Q: How does a nanobody grip a site that mixes acidic and polar side chains, which are costly to pull out of water, with small hydrophobic patches? This one spans a helix and nearby strand and loop residues of a protein annotated as a drug:proton antiporter from Alphaproteobacteria.

The target, possibly a single domain: MSLSISVTEDLETCFALRHQVFVEEQGVPVEEEQDALDGSATHLLALQDGVPVGTARIVFNGNTAKIGRVCVLSSTRGTGLGAKLIEAAVDAARARPGVTKAKLGAQIHALGFYEKLGFTAFGPVYDDAGIDHRDMVRDFT

The starting nanobody: QLQLVESGGGLVQAGGSMRLSCAASRNIEFYRVGWHRQAPGKQRELVAKILLTYATYADSVKGRFTISRDNTKNTVYLQMNSLKVEDTAVYYCAAYEFGEKREYWGQGTQVTVSS

Backbone model:
């Protein structure tokens, strides 16, 4: 069993994974899933035994990397792939000169998952698309 | 080795419809599958492709052609509606295997659209 996670220019494969998870599985409207940031963002692709299984997106703004659009195919959940994907995204962010922290918006039920990955919740609970969230940050310094 | 066999081509009047099939010799669920075409004297061009449920189309066929898949039959389809004479070509199925970075091609099926 081999796993490869890397930065990719293959946006269409990343979009196919996001479509499967966010649009088909979770019901996100198709017109809302892709946005103007996709063209300039950094995208990660996970291949497991040659199969595209997960993706993440990093948007850089100043010293901060915003990690989002994180998804893995349902058949690969509960295997640690999600954690490896986040760590690869953090590693890619750390490699960029001037970037000192990574941020994400986490659903309340997932705070523990991200805390184990070195993220700390901050700010208030807020609603996003009907689900309670908190922002989380991992400082590299 | 993966084999791809196209079928469903033939002669059709302009404005008509036709469905092409690409049958694979084994599971291609996680392959990126595309339909390409080559008109006489032209280079082969991509018409449509699908990965999982995500499909994209060349501008010249958008709104008229639909790519779909049935993984239980290891088959990918191209539904072609509102056919035009310029759609006349040999249509090829291609499947890309990510892990091996290998592309497989069928032998092609002729589509002829008469005015």

A: Every structure and outcome here is a computed prediction, and none comes from an assay. Numbering runs sequentially along each chain, not by an antibody scheme.

Q: In what direction, if any, would F30Y move binding to the target?

A: Upward, by prediction, so it becomes the running best. This CDR1 residue rests against target V51 with either ring, and the contacts don't explain the gain.

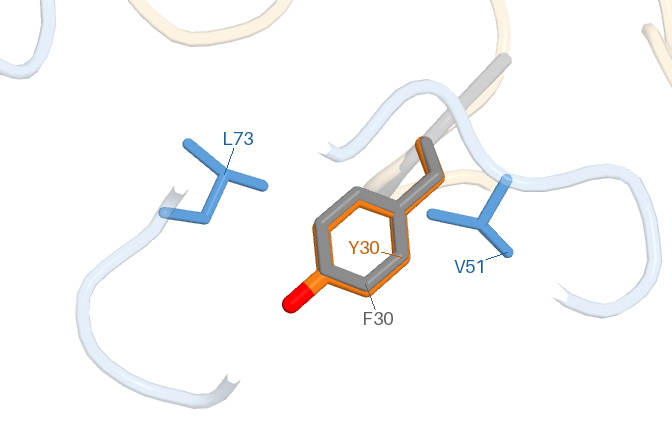
F30Y, with the old side chain gray, the new one orange, and target V51 and L73 blue. Here and below, any dashes link polar atoms that lie close in one sampled model; the discussion ignores those that don't recur across predictions.

Q: Tell me if T53S+Y54L+A55T+T56N compromises binding.

A: Yes, predicted binding is compromised. In CDR2, S53 adds a hydrogen bond to target H19. L54 still covers target F15, A16 and H19, but lacks the tyrosine's hydrogen bond to Q34. Binder T55 and N56 make no lasting contact.

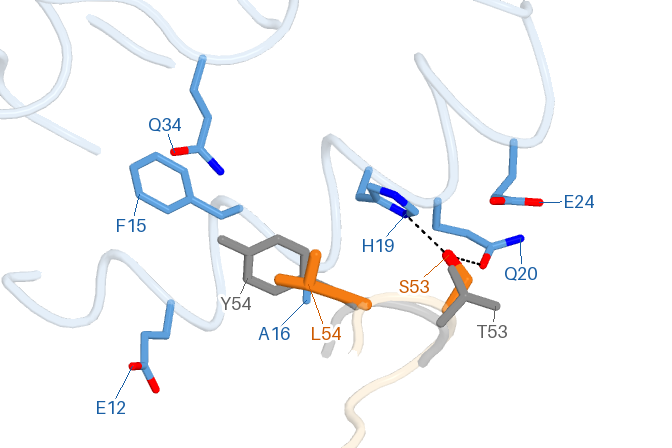
Y54L and T53S, with target F15, H19, Q20 and Q34.

Q: Would Y30P+R32F+L51F+F98Y be a step backward for this binder?

A: Yes, modelled binding worsens. Binder R32's salt bridge to target D10 and hydrogen bond to T13 disappear, as does binder G99's backbone bond to target G50. New contacts, including a hydrogen bond from Y98 in CDR3 to target D10, apparently don't compensate.

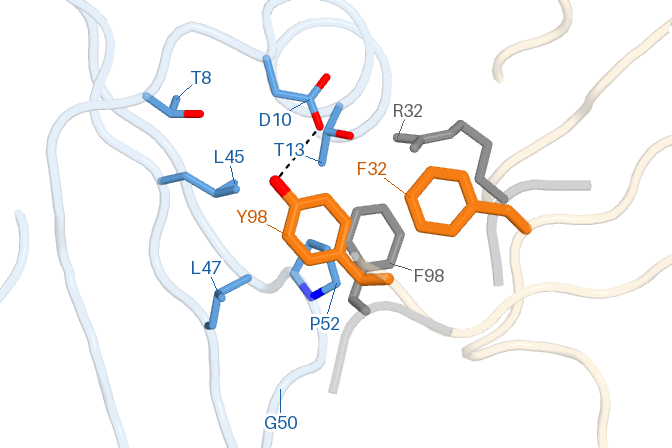
F98Y and R32F, with target D10, T13, L45, L47 and P52.

Q: Which way, if any, would just T53S+Y54L move binding?

A: Downward, in the prediction, so this pair hurts without the mutations at 55 and 56. Again the bond to target H19 appears and the one to Q34 goes, suggesting that the tyrosine is worth more than the serine offers.

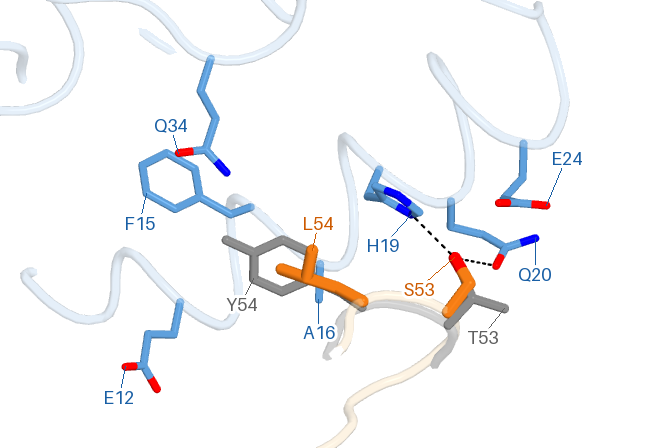
Y54L and T53S, with target A16, H19, E24 and Q34.

Q: Does R32Y+T53I+Y54F+F98H compromise binding?

A: Yes, severely, by prediction. No reliable pose emerges. The mutations remove the groups that bond to target D10, Q20 and Q34, a plausible cause, though none can be blamed individually.

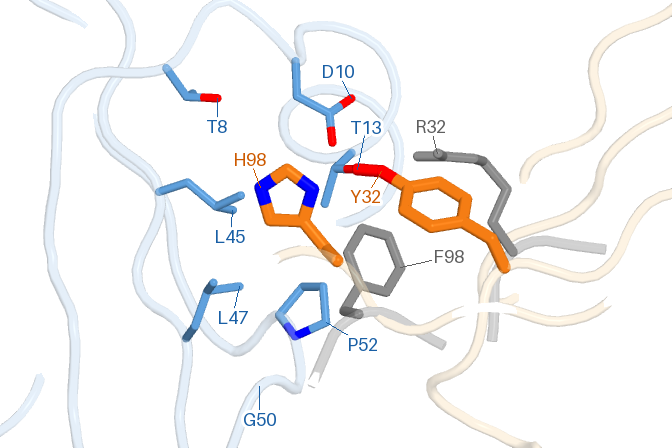
F98H and R32Y, with target D10, T13 and P52.

Q: Would Y30R+L52T+Y54R+T56L be a step backward?

A: Yes, expected binding worsens greatly, and the binder's placement is uncertain. In the running best, L52 lies against target L17 and Q20, and Y54 against F15, A16 and H19. A small polar threonine and a charged arginine probably cover that helix poorly.

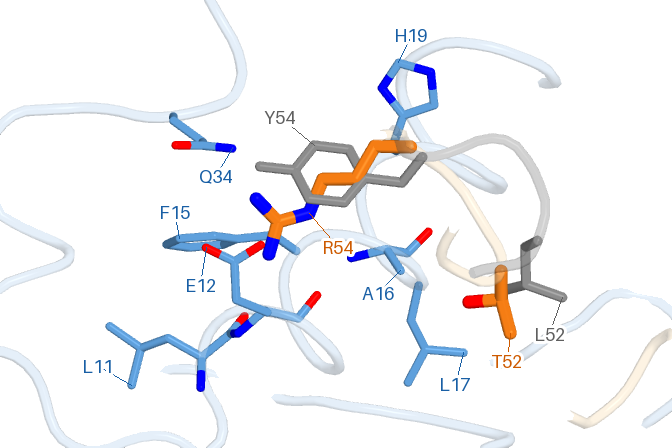
Y54R and L52T, laid onto the earlier design's pose, with target F15, A16, L17 and H19.

Q: In what direction would Y30F+R32A+Y54F+G99Q move binding?

A: Far downward, as computed. A32 cannot reach target D10 or T13, and F54 keeps its helix contacts but has no hydroxyl for Q34. In CDR3, Q99 meets target D49 but loses the backbone bond to G50. These polar losses probably add up.

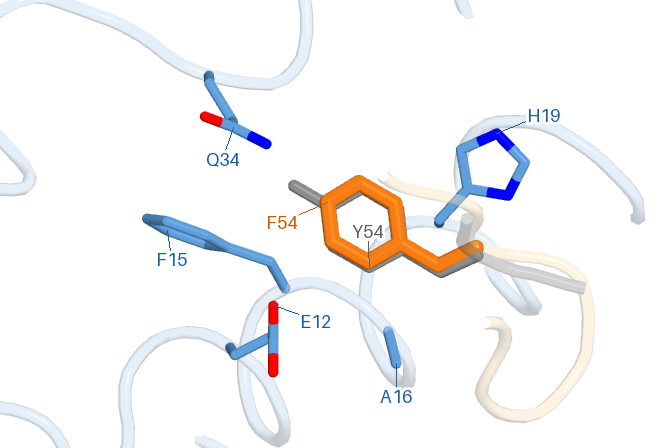
Y54F, with target F15, A16, H19 and Q34.

Q: Tell me if L52D+G99I compromises binding.

A: Yes, predicted binding suffers badly, with no dependable pose to inspect. Aspartate would put a charge beside hydrophobic target L17, and branched isoleucine may crowd the backbone's approach to target G50. Either could be responsible.

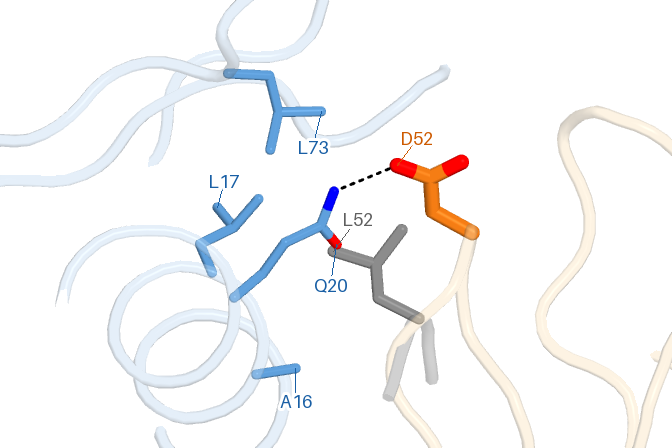
L52D, with target A16, L17, Q20 and L73.

Q: Would Y30E+L51Q+T53N+Y54G set the binder back?

A: Yes, a long way in the model, which settles on no trustworthy arrangement. Binder Y30, L51 and Y54 ordinarily cover target V51, T13, A16 and F15. Polar replacements and glycine presumably give up much of that nonpolar burial.

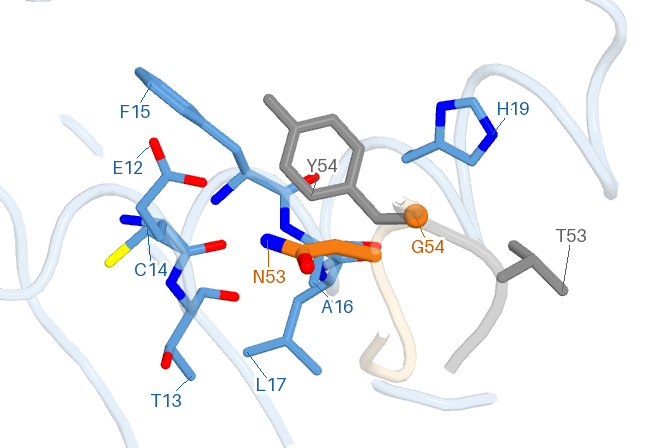
Y54G and T53N, laid onto the earlier design's pose, with target F15, A16 and H19.

Q: Where would R32K+L51Y+T53Q+F98N move binding?

A: Sharply downward, by prediction, leaving the pose unresolved. Lysine keeps the charge but may not reproduce arginine's bonding to target D10 and T13, while asparagine lacks the ring that F98 lays on target T13 and P52.

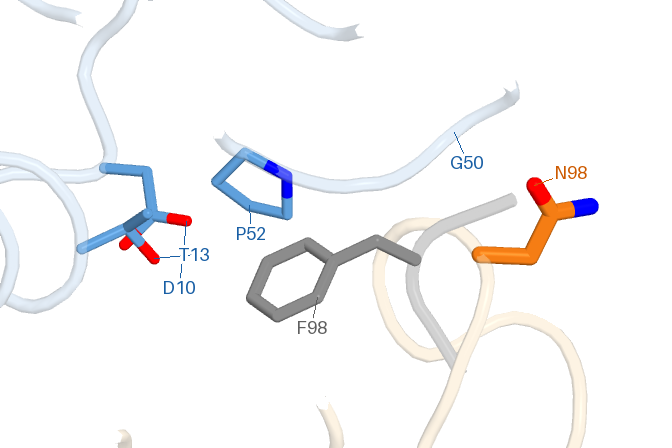
F98N, with target D10, T13, G50 and P52.

Q: Does G99F alone compromise binding?

A: Yes, computed binding falls steeply. F99 touches target D49 and G50, but the backbone hydrogen bond to G50 is gone, and binder L52 loses contact with target Q20. The ring probably props the binder away from the target's loop.

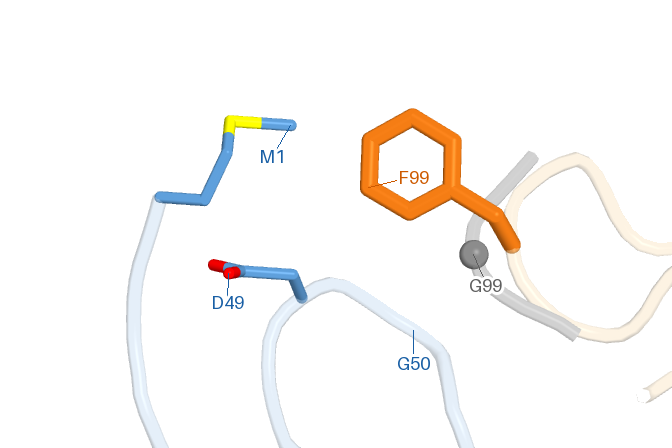
G99F, with target M1, D49 and G50.

Q: Would T53S+Y54F+T56N+E97Q be a step backward?

A: Yes, a large predicted one. S53 only grazes target Q20, where threonine forms a hydrogen bond, and F54 loses the bond to Q34. Binder positions 56 and 97 have little or no contact either way. Even conservative mutations can be costly together.

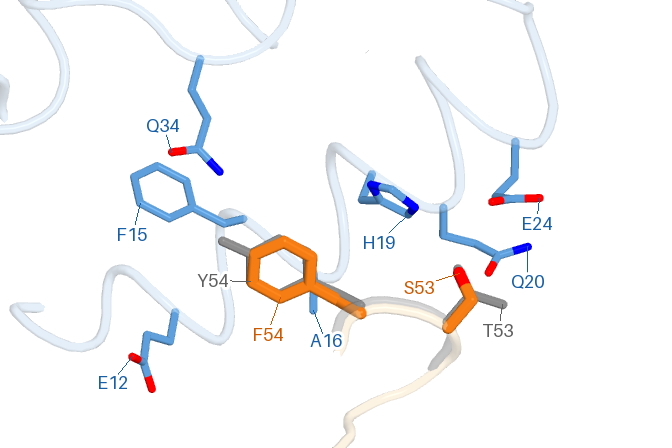
Y54F and T53S, with target H19, Q20, E24 and Q34.

Q: In what direction, if any, would T53L+G99A move binding?

A: Upward, in the prediction, and both join F30Y in the running best. The contacts don't explain it. L53 stays against target E24 but loses the bond to Q20, A99 merely brushes target D49, G50 and V51 without the backbone bond, and binder F98 leaves target T13.

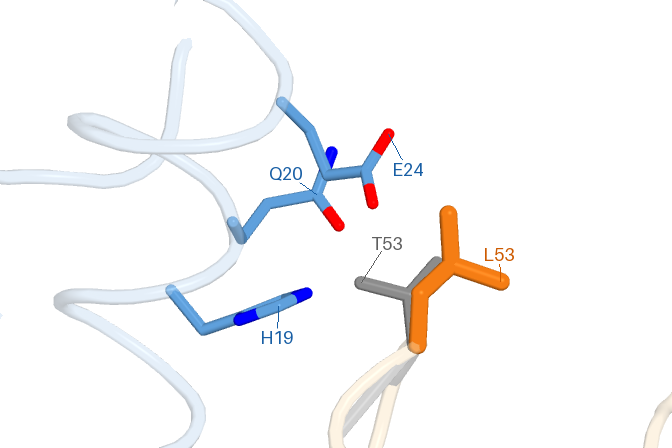
T53L, with target H19, Q20 and E24.

Q: Tell me if Y30F+R32W+L53T+T56L compromises binding.

A: It doesn't; it strengthens predicted binding and becomes the running best. R32 by now hardly reaches target D10 and T13, whereas W32 lies against E12 and A16 and hydrogen-bonds to T13. L56 settles on target E12, and F30 meets both V51 and L73. The hydrogen bonds from T53 to target Q20 and from the backbone at 99 to G50 return. Fuller coverage of the helix may help, but no mutation is isolated.

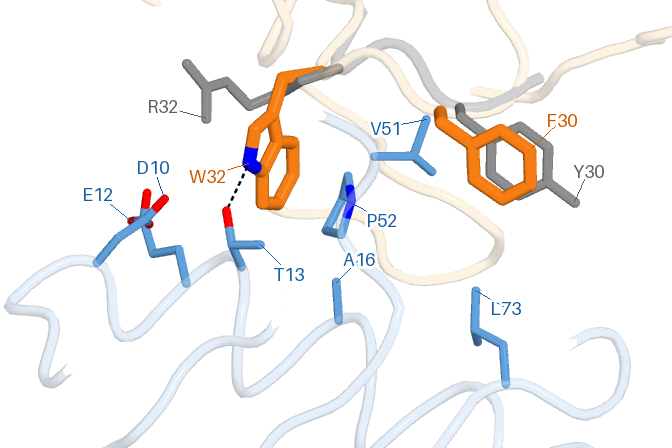
Y30F and R32W, with target E12, T13, A16, V51 and L73.

Q: Would A99S be a step backward?

A: No, more like standing still, as modelled, so the running best keeps alanine. Serine makes the same contact and backbone bond with target G50. It seems small enough to fit, with no evident use for its hydroxyl.

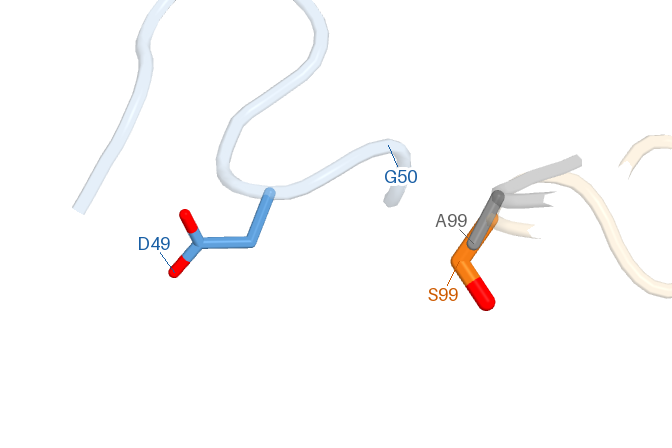
A99S, with target D49 and G50.

Q: Which way would W32S+T53N+Y54N+L56R move binding?

A: Far downward, by prediction, and the pose changes. S32 and N53 have no stable partners, N54 meets target Q20 instead of the tyrosine's patch, and R56 forms a salt bridge with target E24. That pairing apparently cannot replace the lost helix contacts.

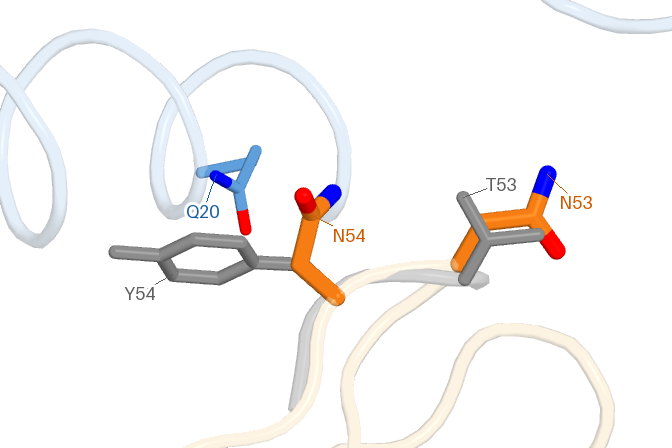
Y54N and T53N, with target Q20 and the old binder laid onto the new pose.

Q: Tell me if L51I+Y54S compromises binding.

A: Yes, heavily, in the model. L51 fits against target T13 and A16, but I51 only skims A16 and P52. S54 retains just target A16, which binder W32 no longer touches. These side chains may work as a cluster around that small alanine.

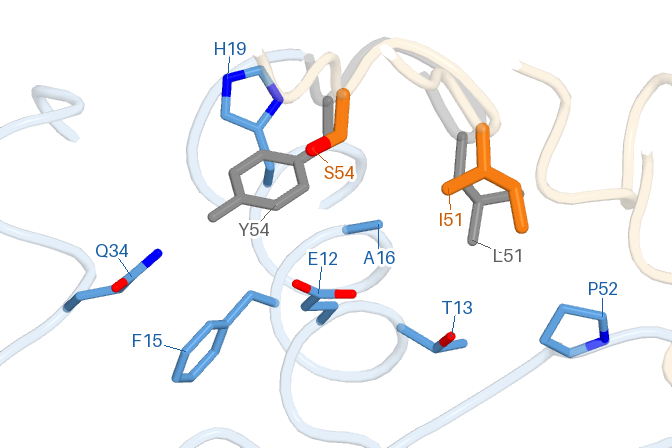
Y54S and L51I, with target T13, F15, A16, H19 and Q34.

Q: Which design is best overall?

A: The one carrying R32W+T56L+G99A relative to the start, with far better predicted binding and a confidently modelled interface.

Its sequence: QLQLVESGGGLVQAGGSMRLSCAASRNIEFYWVGWHRQAPGKQRELVAKILLTYALYADSVKGRFTISRDNTKNTVYLQMNSLKVEDTAVYYCAAYEFAEKREYWGQGTQVTVSS

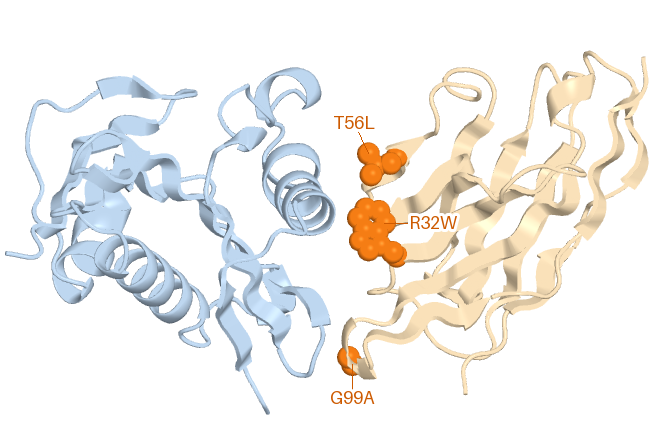
The whole final complex, with the target pale blue, the binder pale orange and the side chains that differ from the start as orange spheres.

Q: What does this target want from a binder?

A: The predictions favor broad coverage of the helix, supported by polar bonds. Binder W32, L51 and Y54 surround target A16, with W32 hydrogen-bonding to T13 and Y54 to Q34. Binder L56 lies against target E12, which also forms a salt bridge with binder K49. Binder L52 and T53 meet target Q20, though leucine at 53 also appears in an improved variant. Beside the helix, aromatic binder F30 and F98 cover target V51 and P52, and a small residue at 99 lets the backbone bond to target G50.

They disfavor bulk at 99, the one liability shown by a single mutation. Less certainly, because the mutations come in groups, they disfavor replacing Y54 or L51, shrinking residue 32, and putting polar side chains in place of L52 or F98.